Mutations in a nanobody modelled against HypA

Target, hydrogenase maturation factor HypA from Bacillota: MHEYPITKRIIEISQEHANKHNAKEVKQINLVVGDYSGYVASSIELYFGIIAEGTVCENAKLNIKRVKPMLKCNECESLFVRKPFSFECPYCGGQGSPTEIGHEFYIESIEI

Starting nanobody, numbered sequentially along the chain: QVQLVESGGGLVQAGGSLRLSCAASGSISSLYIMGWYRQAPGKERELVAAISSLDSTKYADSVKGRFTISRDNAKNTVYLQMNSLKPEDTAVYYCNFRSGIRLGPGGYTDEYWGKGTPVTVSS

Predicted complex (target, then binder):
């Protein structure tokens, strides 16, 4: 249920985009969903298949790019994916700090 | 990586008009939100106007009816037409760019800022 309202919103936004461009159908919707966004990509795909029926999105491909969380090194400022149970930068050995990378949740593009 | 270049700021008398431009370049997604924020000395940066790539707009109450935001999709450029300017509109105006159309509360998108363009409205 958490993903049902947001999947409905994705379809509504995509319909608005198609309407503004006088398109009769949506061909593809490209989402970015971070692993730490709080949303499950497979649930969105499931609800999309159900809710899109009878809309301009009914034949649209739903393409979801997942983003792994990343740290930023406090010393060299490199971005890296952490190893389990570690905050250590693989490039310089410094301590990494959390970033917003992996918290993404947005529509990147709509193809019509 | 998105770069933003503002232009059109300057000195103008109260009641006058200015048109700000912000050109975005680099890795530009087909969906985005661009907008203008302003910061007067000693004050917090505040939203002035924003427009999405779907042409949805939002305005601060203090500028409604006087300012109009618009965009040119072919140039990835947004414009702020500022009419009936008041001394209270004096600030540095910053362009803002956010990738994609954000979904759900707390959803992150990449955010980018311009260097700012000063606007001074004399009485």
């Amino acid at each position: 249920m958490h993903e049902y309202p947001i999947t409905k919103r994705i379809i509504e936004i995509s319909q608005e985009h198609a309407n503004k461009h006088n398109a009769k159908e949506v061909k593809q919707i490209n989402l970015v969903v971070g692993d730490y966004s709080g949303y499950v990509a497979s649930s969105i795909e499931l609800y999309f298949g159900i809710i899109a029926e009878g809309t301009v999105c009914e034949n649209a491909k739903l393409n979801i790019k997942r983003v792994k969380p990343m740290l930023k090194c406090n010393e060299c400022e490199s971005l890296f994916v952490r190893k389990p149970f570690s905050f250590e930068c693989p490039y310089c050995g410094g301590q990494g700090s959390p970033t917003e990378i992996g918290h993404e949740f947005y529509i990147e593009s709509i193809e019509i | 990586q998105v770069q933003l270049v503002e232009s059109g700021g300057g000195l103008v008398q109260a009641g006058g008009s200015l048109r700000l431009s912000c050109a975005a370049s680099g890795s530009i997604s087909s969906l985005y939100i661009m907008g203008w924020y302003r910061q007067a000395p000693g004050k917090e940066r505040e939203l002035v106007a924003a427009i999405s790539s779907l042409d949805s707009t939002k305005y601060a109450d203090s500028v409604k009816g006087r300012f109009t935001i618009s965009r040119d999709n072919a140039k990835n450029t947004v414009y702020l037409q500022m009419n009936s300017l008041k001394p209270e509109d004096t600030a540095v105006y910053y362009c803002n760019f956010r990738s994609g159309i954000r979904l759900g509360p707390g959803g992150y998108t990449d955010e980018y800022w311009g260097k700012g363009t000063p606007v001074t409205v004399s009485s």

All structures and binding effects were predicted by computation, and none was measured.

1. The first variant carried Y108F in CDR3 of the nanobody, where the tyrosine grazed target Y106. The mutation was predicted to diminish binding and was dropped. F108 packed against target E100, H103 and E104 and formed a main-chain hydrogen bond with H103, gains that did not explain the decline.

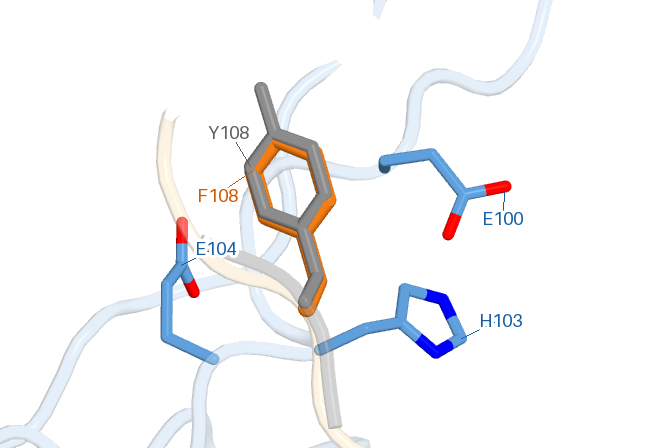
Y108F beside target E100, H103 and E104, with the old side chain gray, the new one orange and target residues blue. In every panel, a dashed line is a polar contact in that particular model; the description keeps to bonds found in a majority of the models.

2. S29R in CDR1 was paired with G100Q in CDR3. The serine had lightly touched target E108, and the glycine target Y106 and I107. The pair was predicted to be very harmful and was discarded. No reliable binding arrangement emerged, perhaps because one or both longer side chains crowded the target strand.

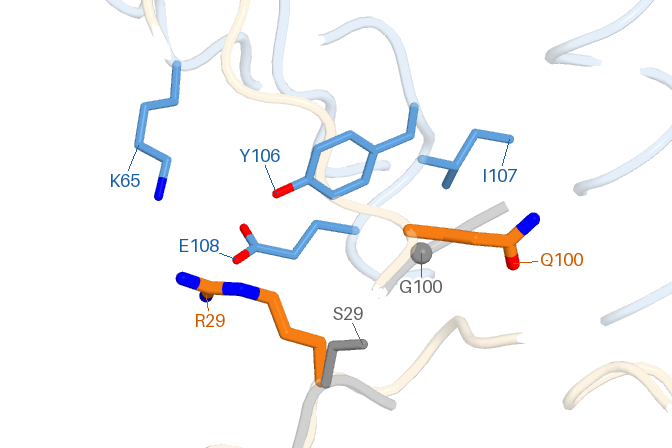
G100Q and S29R, overlaid on the baseline pose, near target Y106, I107 and E108.

3. This variant combined L31Y in CDR1 with S99L and T109F in CDR3. L31 had packed against target I107, S109 and I110, while the serine and threonine skimmed target Y106. Binding was predicted to diminish sharply, and the baseline stood. The complex could not be modelled with confidence. Every mutation added bulk, suggesting a steric problem that could not be traced to one site.

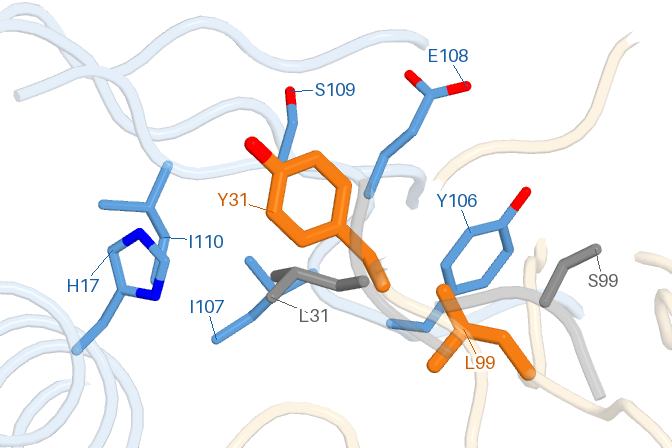
L31Y and S99L, overlaid on the baseline pose, near target H17 and Y106 to I110.

4. L103I and G107M both altered CDR3. L103 had nestled among target helix residues I6 and I10 and strand residues F105, Y106 and I107, with a main-chain hydrogen bond to F105; G107 had no persistent contact. The variant was predicted to be deleterious and was not kept. I103 retained the packing and reached target R9 but lost the hydrogen bond, while M107 met target Y39. Branching close to the backbone may have disturbed strand pairing, although the methionine could also have contributed.

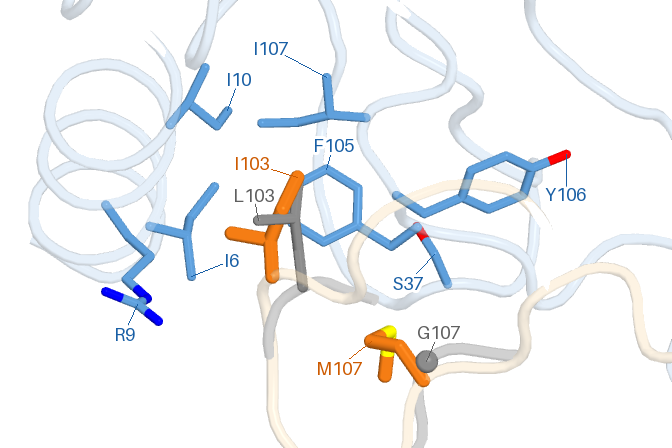
L103I and G107M with target I6, R9, I10 and F105 to I107.

5. S99P, R102P and T109L replaced CDR3 residues that only brushed target Y106 and, for R102, also F105. Together they were predicted to boost binding greatly, giving a new baseline. L109 packed against target V32, V67 and E104 and made a backbone hydrogen bond to Y106, while the prolines remained peripheral. Leucine plausibly covered the nonpolar valines, and the prolines may have stiffened the loop, but their shares were not separated.

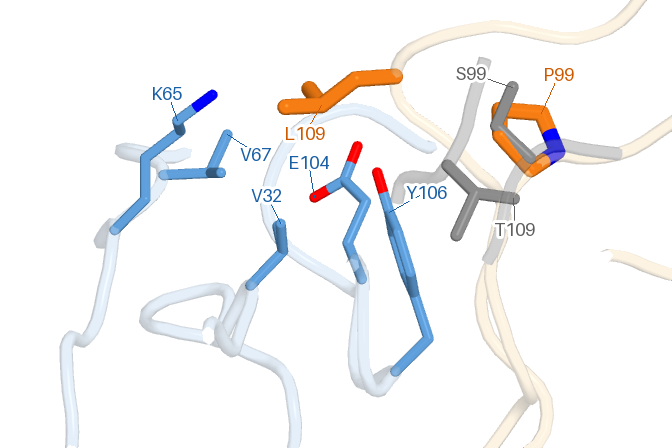
T109L and S99P near target V32, V67, E104 and Y106, with the old binder overlaid on the new pose.

6. I33T changed a CDR1 residue with no lasting target contact. It was predicted to be helpful and joined the baseline. T33 also stayed clear of the target, so the contacts offered no explanation; an indirect effect on the loops was possible.

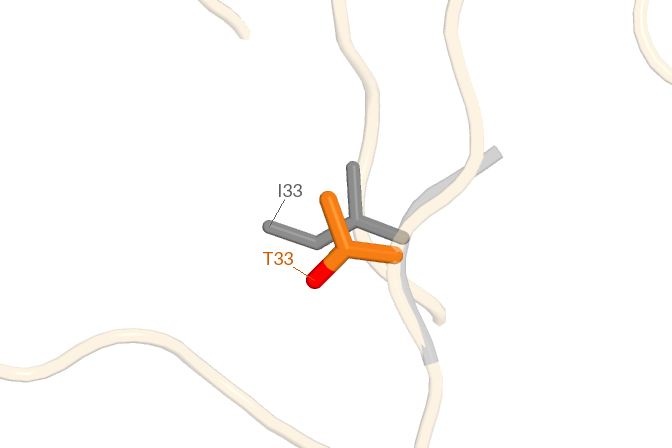
I33T, with no target residue close enough to be drawn.

7. G107T added a side chain where the CDR3 glycine had grazed target E104, F105 and Y106. The predicted effect was neutral, and glycine was retained. T107 packed against target E100 and E104, while binder L31 lost contact with target I107. Gain and loss may have cancelled.

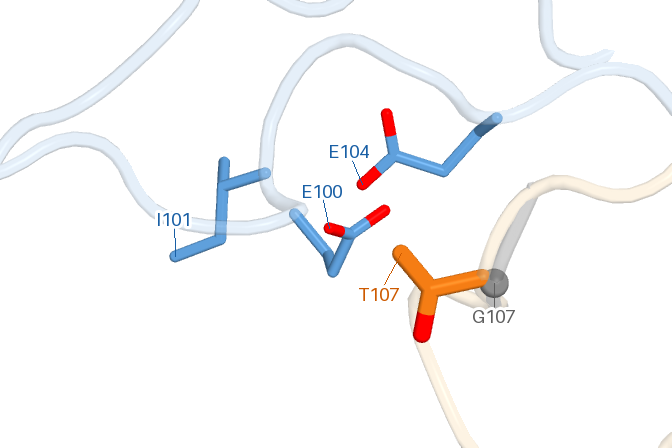
G107T beside target E100, I101 and E104.

8. S53D in CDR2 accompanied G104I and L109E in CDR3. S53 had just reached target K20, G104 had paired its backbone with target F105, and L109 had covered target V32 and V67 while hydrogen-bonding to Y106. The combination was predicted to be strongly deleterious and was set aside. D53 made a backbone hydrogen bond to K20, but binder D55 lost its salt bridge to that lysine and binder L54 left target H17. I104 packed on target Y39 and F105 without the main-chain bond. E109 only packed on target Y106, from which binder Y108 shifted to target E100 and E104. A carboxylate probably suited the valines poorly, though it was only one of several disruptions.

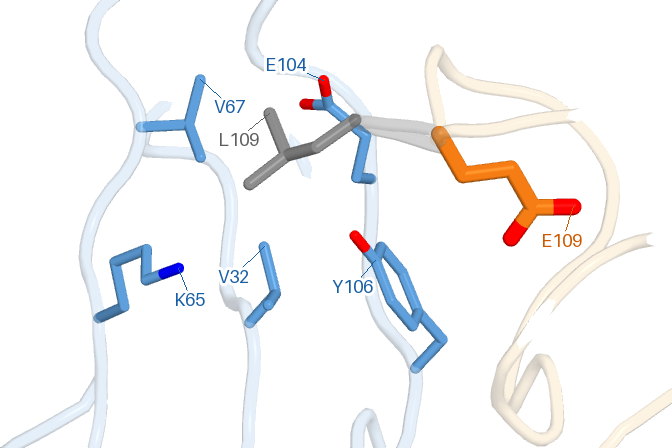
L109E with target V32, V67, E104 and Y106.

9. L103Y replaced the CDR3 leucine lodged between target I6 and I10 and the F105 to I107 strand. This single mutation was predicted to diminish binding severely, so leucine stayed. No dependable pose was found. The hydrophobic pocket likely could not accommodate a larger, rigid ring bearing a hydroxyl.

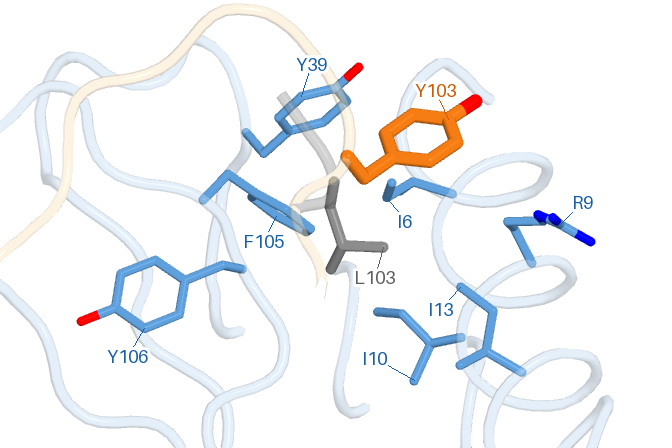
L103Y among target I6, I10, I13, F105 and Y106.

10. P99L and G104R were introduced in CDR3, where the proline skimmed target Y106 and E108 and the glycine hydrogen-bonded to the backbone of target F105. The variant was predicted to be highly harmful and was dropped. L99 still grazed Y106, but R104 packed on F105 without the bond, and binder L109 lost target V32, V67 and its hydrogen bond to Y106. Both replacements of G104 thus coincided with lost strand pairing, suggesting a backbone shape that favors glycine, though neither was tested alone.

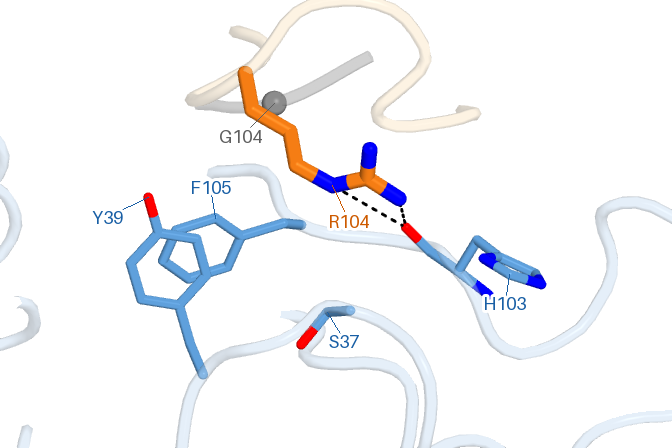
G104R beside target S37, Y39, H103 and F105.

11. P102D, G106S and Y108H all lay in CDR3. P102 had lightly touched target F105 and Y106, G106 had brushed target H103, and Y108 had packed on target Y106. They were predicted to diminish binding substantially and were not adopted. D102 additionally grazed target R9, S106 hydrogen-bonded to the backbone of H103, and H108 stayed on Y106. However, binder L31, L54 and L109 lost target I107, E16 and V32, respectively. An altered loop may have shifted the whole nanobody, outweighing the new bond.

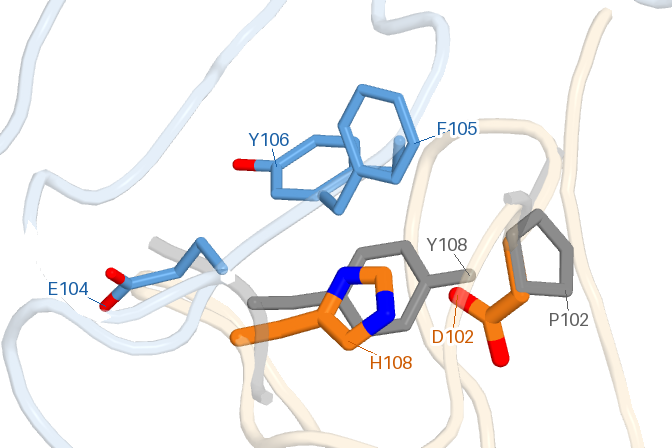
P102D and Y108H near target E104, F105 and Y106.

12. L31F enlarged the CDR1 leucine resting on target H17, I107, S109 and I110. The mutation was predicted to be deleterious, and L31 was kept. Phenylalanine held the other contacts but lost I107, while binder L54 lost target E16 and binder I101 lost target I13. The ring may have pried the surfaces apart, consistent with the earlier variant containing L31Y.

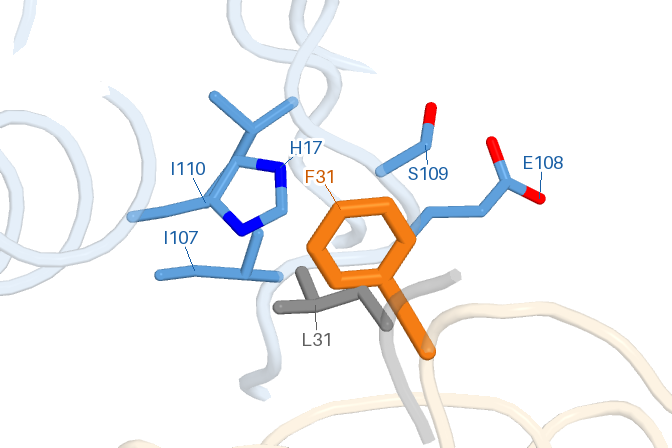
L31F against target H17, I107, S109 and I110.

13. L54Y in CDR2 was combined with P99L and I101M in CDR3. L54 had lain against target helix residues E16, H17 and K20, and P99 had skimmed target Y106 and E108. I101 had packed on target I13 and paired its backbone with target I107. The set was predicted to be very harmful and was discarded. The nanobody could not be placed reliably. Crowding at the helix or loss of the proline's rigidity might have been responsible.

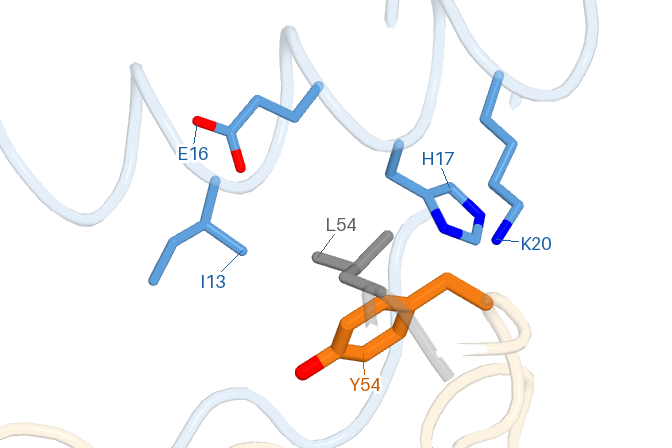
L54Y near target I13, E16, H17 and K20.

14. I101M, G106A and G107N were made in CDR3. I101 had engaged target I13 and I107, while the glycines lightly touched target H103 to Y106. Binding was predicted to diminish greatly, leaving the baseline unchanged. M101 preserved the isoleucine's interactions, A106 packed on target E104 and F105, and N107 packed against and hydrogen-bonded to target E100. Yet binder G104 lost its main-chain bond with F105, suggesting that replacing the glycines distorted the turn.

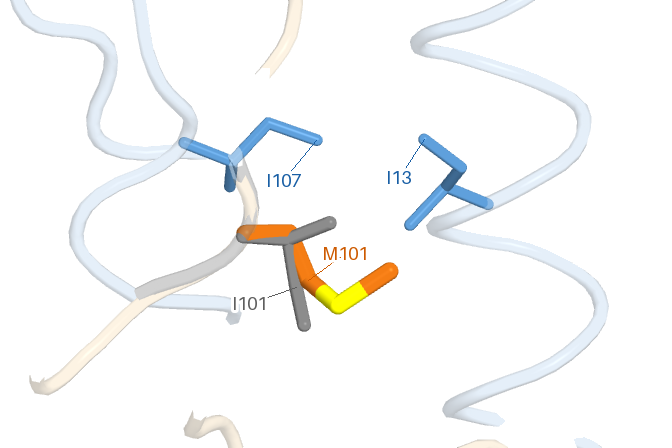
I101M with target I13 and I107.

15. R98K and Y108F were paired in CDR3, where R98 had no stable target contact and Y108 packed on target Y106. The pair was predicted to be beneficial and became the baseline. K98 remained away from the target and F108 stayed on Y106; binder L109 gained target E104, while binder I101 lost target I13. Because Y108F alone was predicted to be harmful in the starting nanobody, the gain could have reflected R98K, the intervening mutations or both.

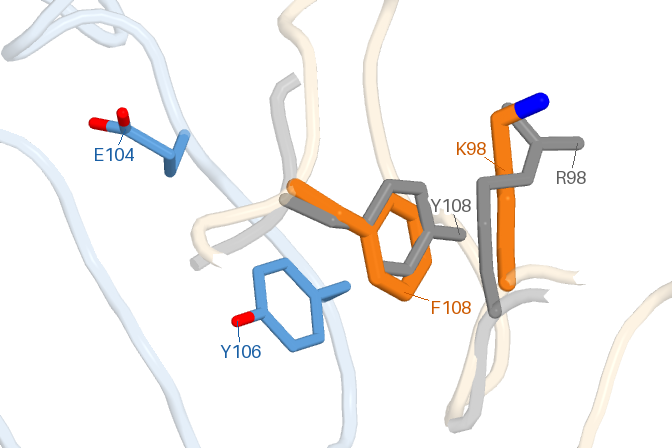
Y108F and R98K, shown with target E104 and Y106.

16. K58E in CDR2 accompanied F108R in CDR3. The lysine had no persistent target contact, and the phenylalanine rested on target Y106. This variant was predicted to diminish binding and was not retained. E58 stayed off the target and R108 still packed on Y106, so the contacts did not explain the result. Lost aromatic packing or the altered charges were possible causes.

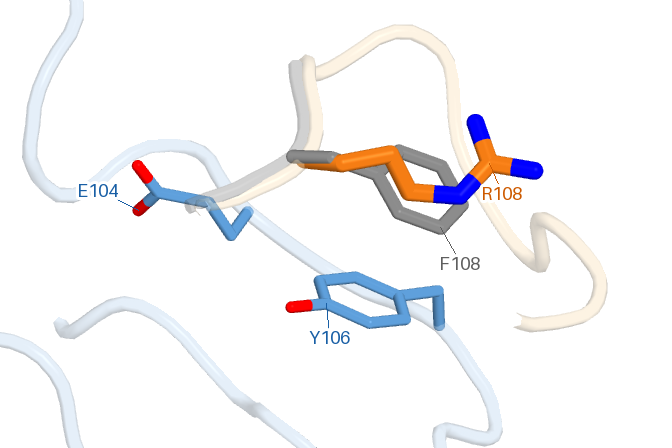
F108R beside target E104 and Y106.

The best design was variant 15, carrying I33T, R98K, S99P, R102P, Y108F and T109L. Its interface was modelled with confidence, and it was predicted to bind far better than the starting nanobody.

Final nanobody: QVQLVESGGGLVQAGGSLRLSCAASGSISSLYTMGWYRQAPGKERELVAAISSLDSTKYADSVKGRFTISRDNAKNTVYLQMNSLKPEDTAVYYCNFKPGIPLGPGGFLDEYWGKGTPVTVSS

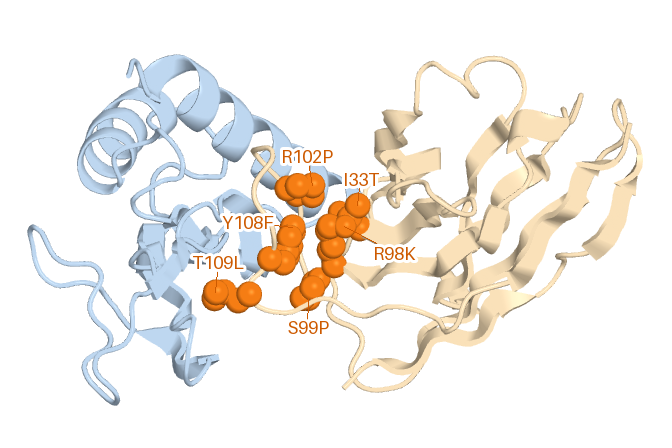
The final complex, with the target pale blue, the binder pale orange and side chains differing from the start as orange spheres.

Overall, the predictions favored a CDR3 that paired with the target's F105 to I107 strand through the backbones of binder I101, L103 and G104. They favored medium-sized aliphatic side chains at the main packing sites: binder L103 in the pocket beside target I6 and I10, L109 on target V32 and V67, and L31 against target H17, S109 and I110. Binder F108 rested on target Y106, and the prolines at binder 99 and 102 arrived with the largest predicted gain. In CDR2, L54 covered target E16 and H17, while S53 hydrogen-bonded to target K20 and D55 formed a salt bridge with it. Binder framework R71 placed a like charge near that lysine but was never varied.

The predictions argued against aromatic rings at binder 31 and 103. Less certainly, because these changes came in combinations, they disfavored an acid at binder 109 and replacement of binder G104 or G106. New contacts brought no predicted benefit when they came at the expense of main-chain pairing with target F105.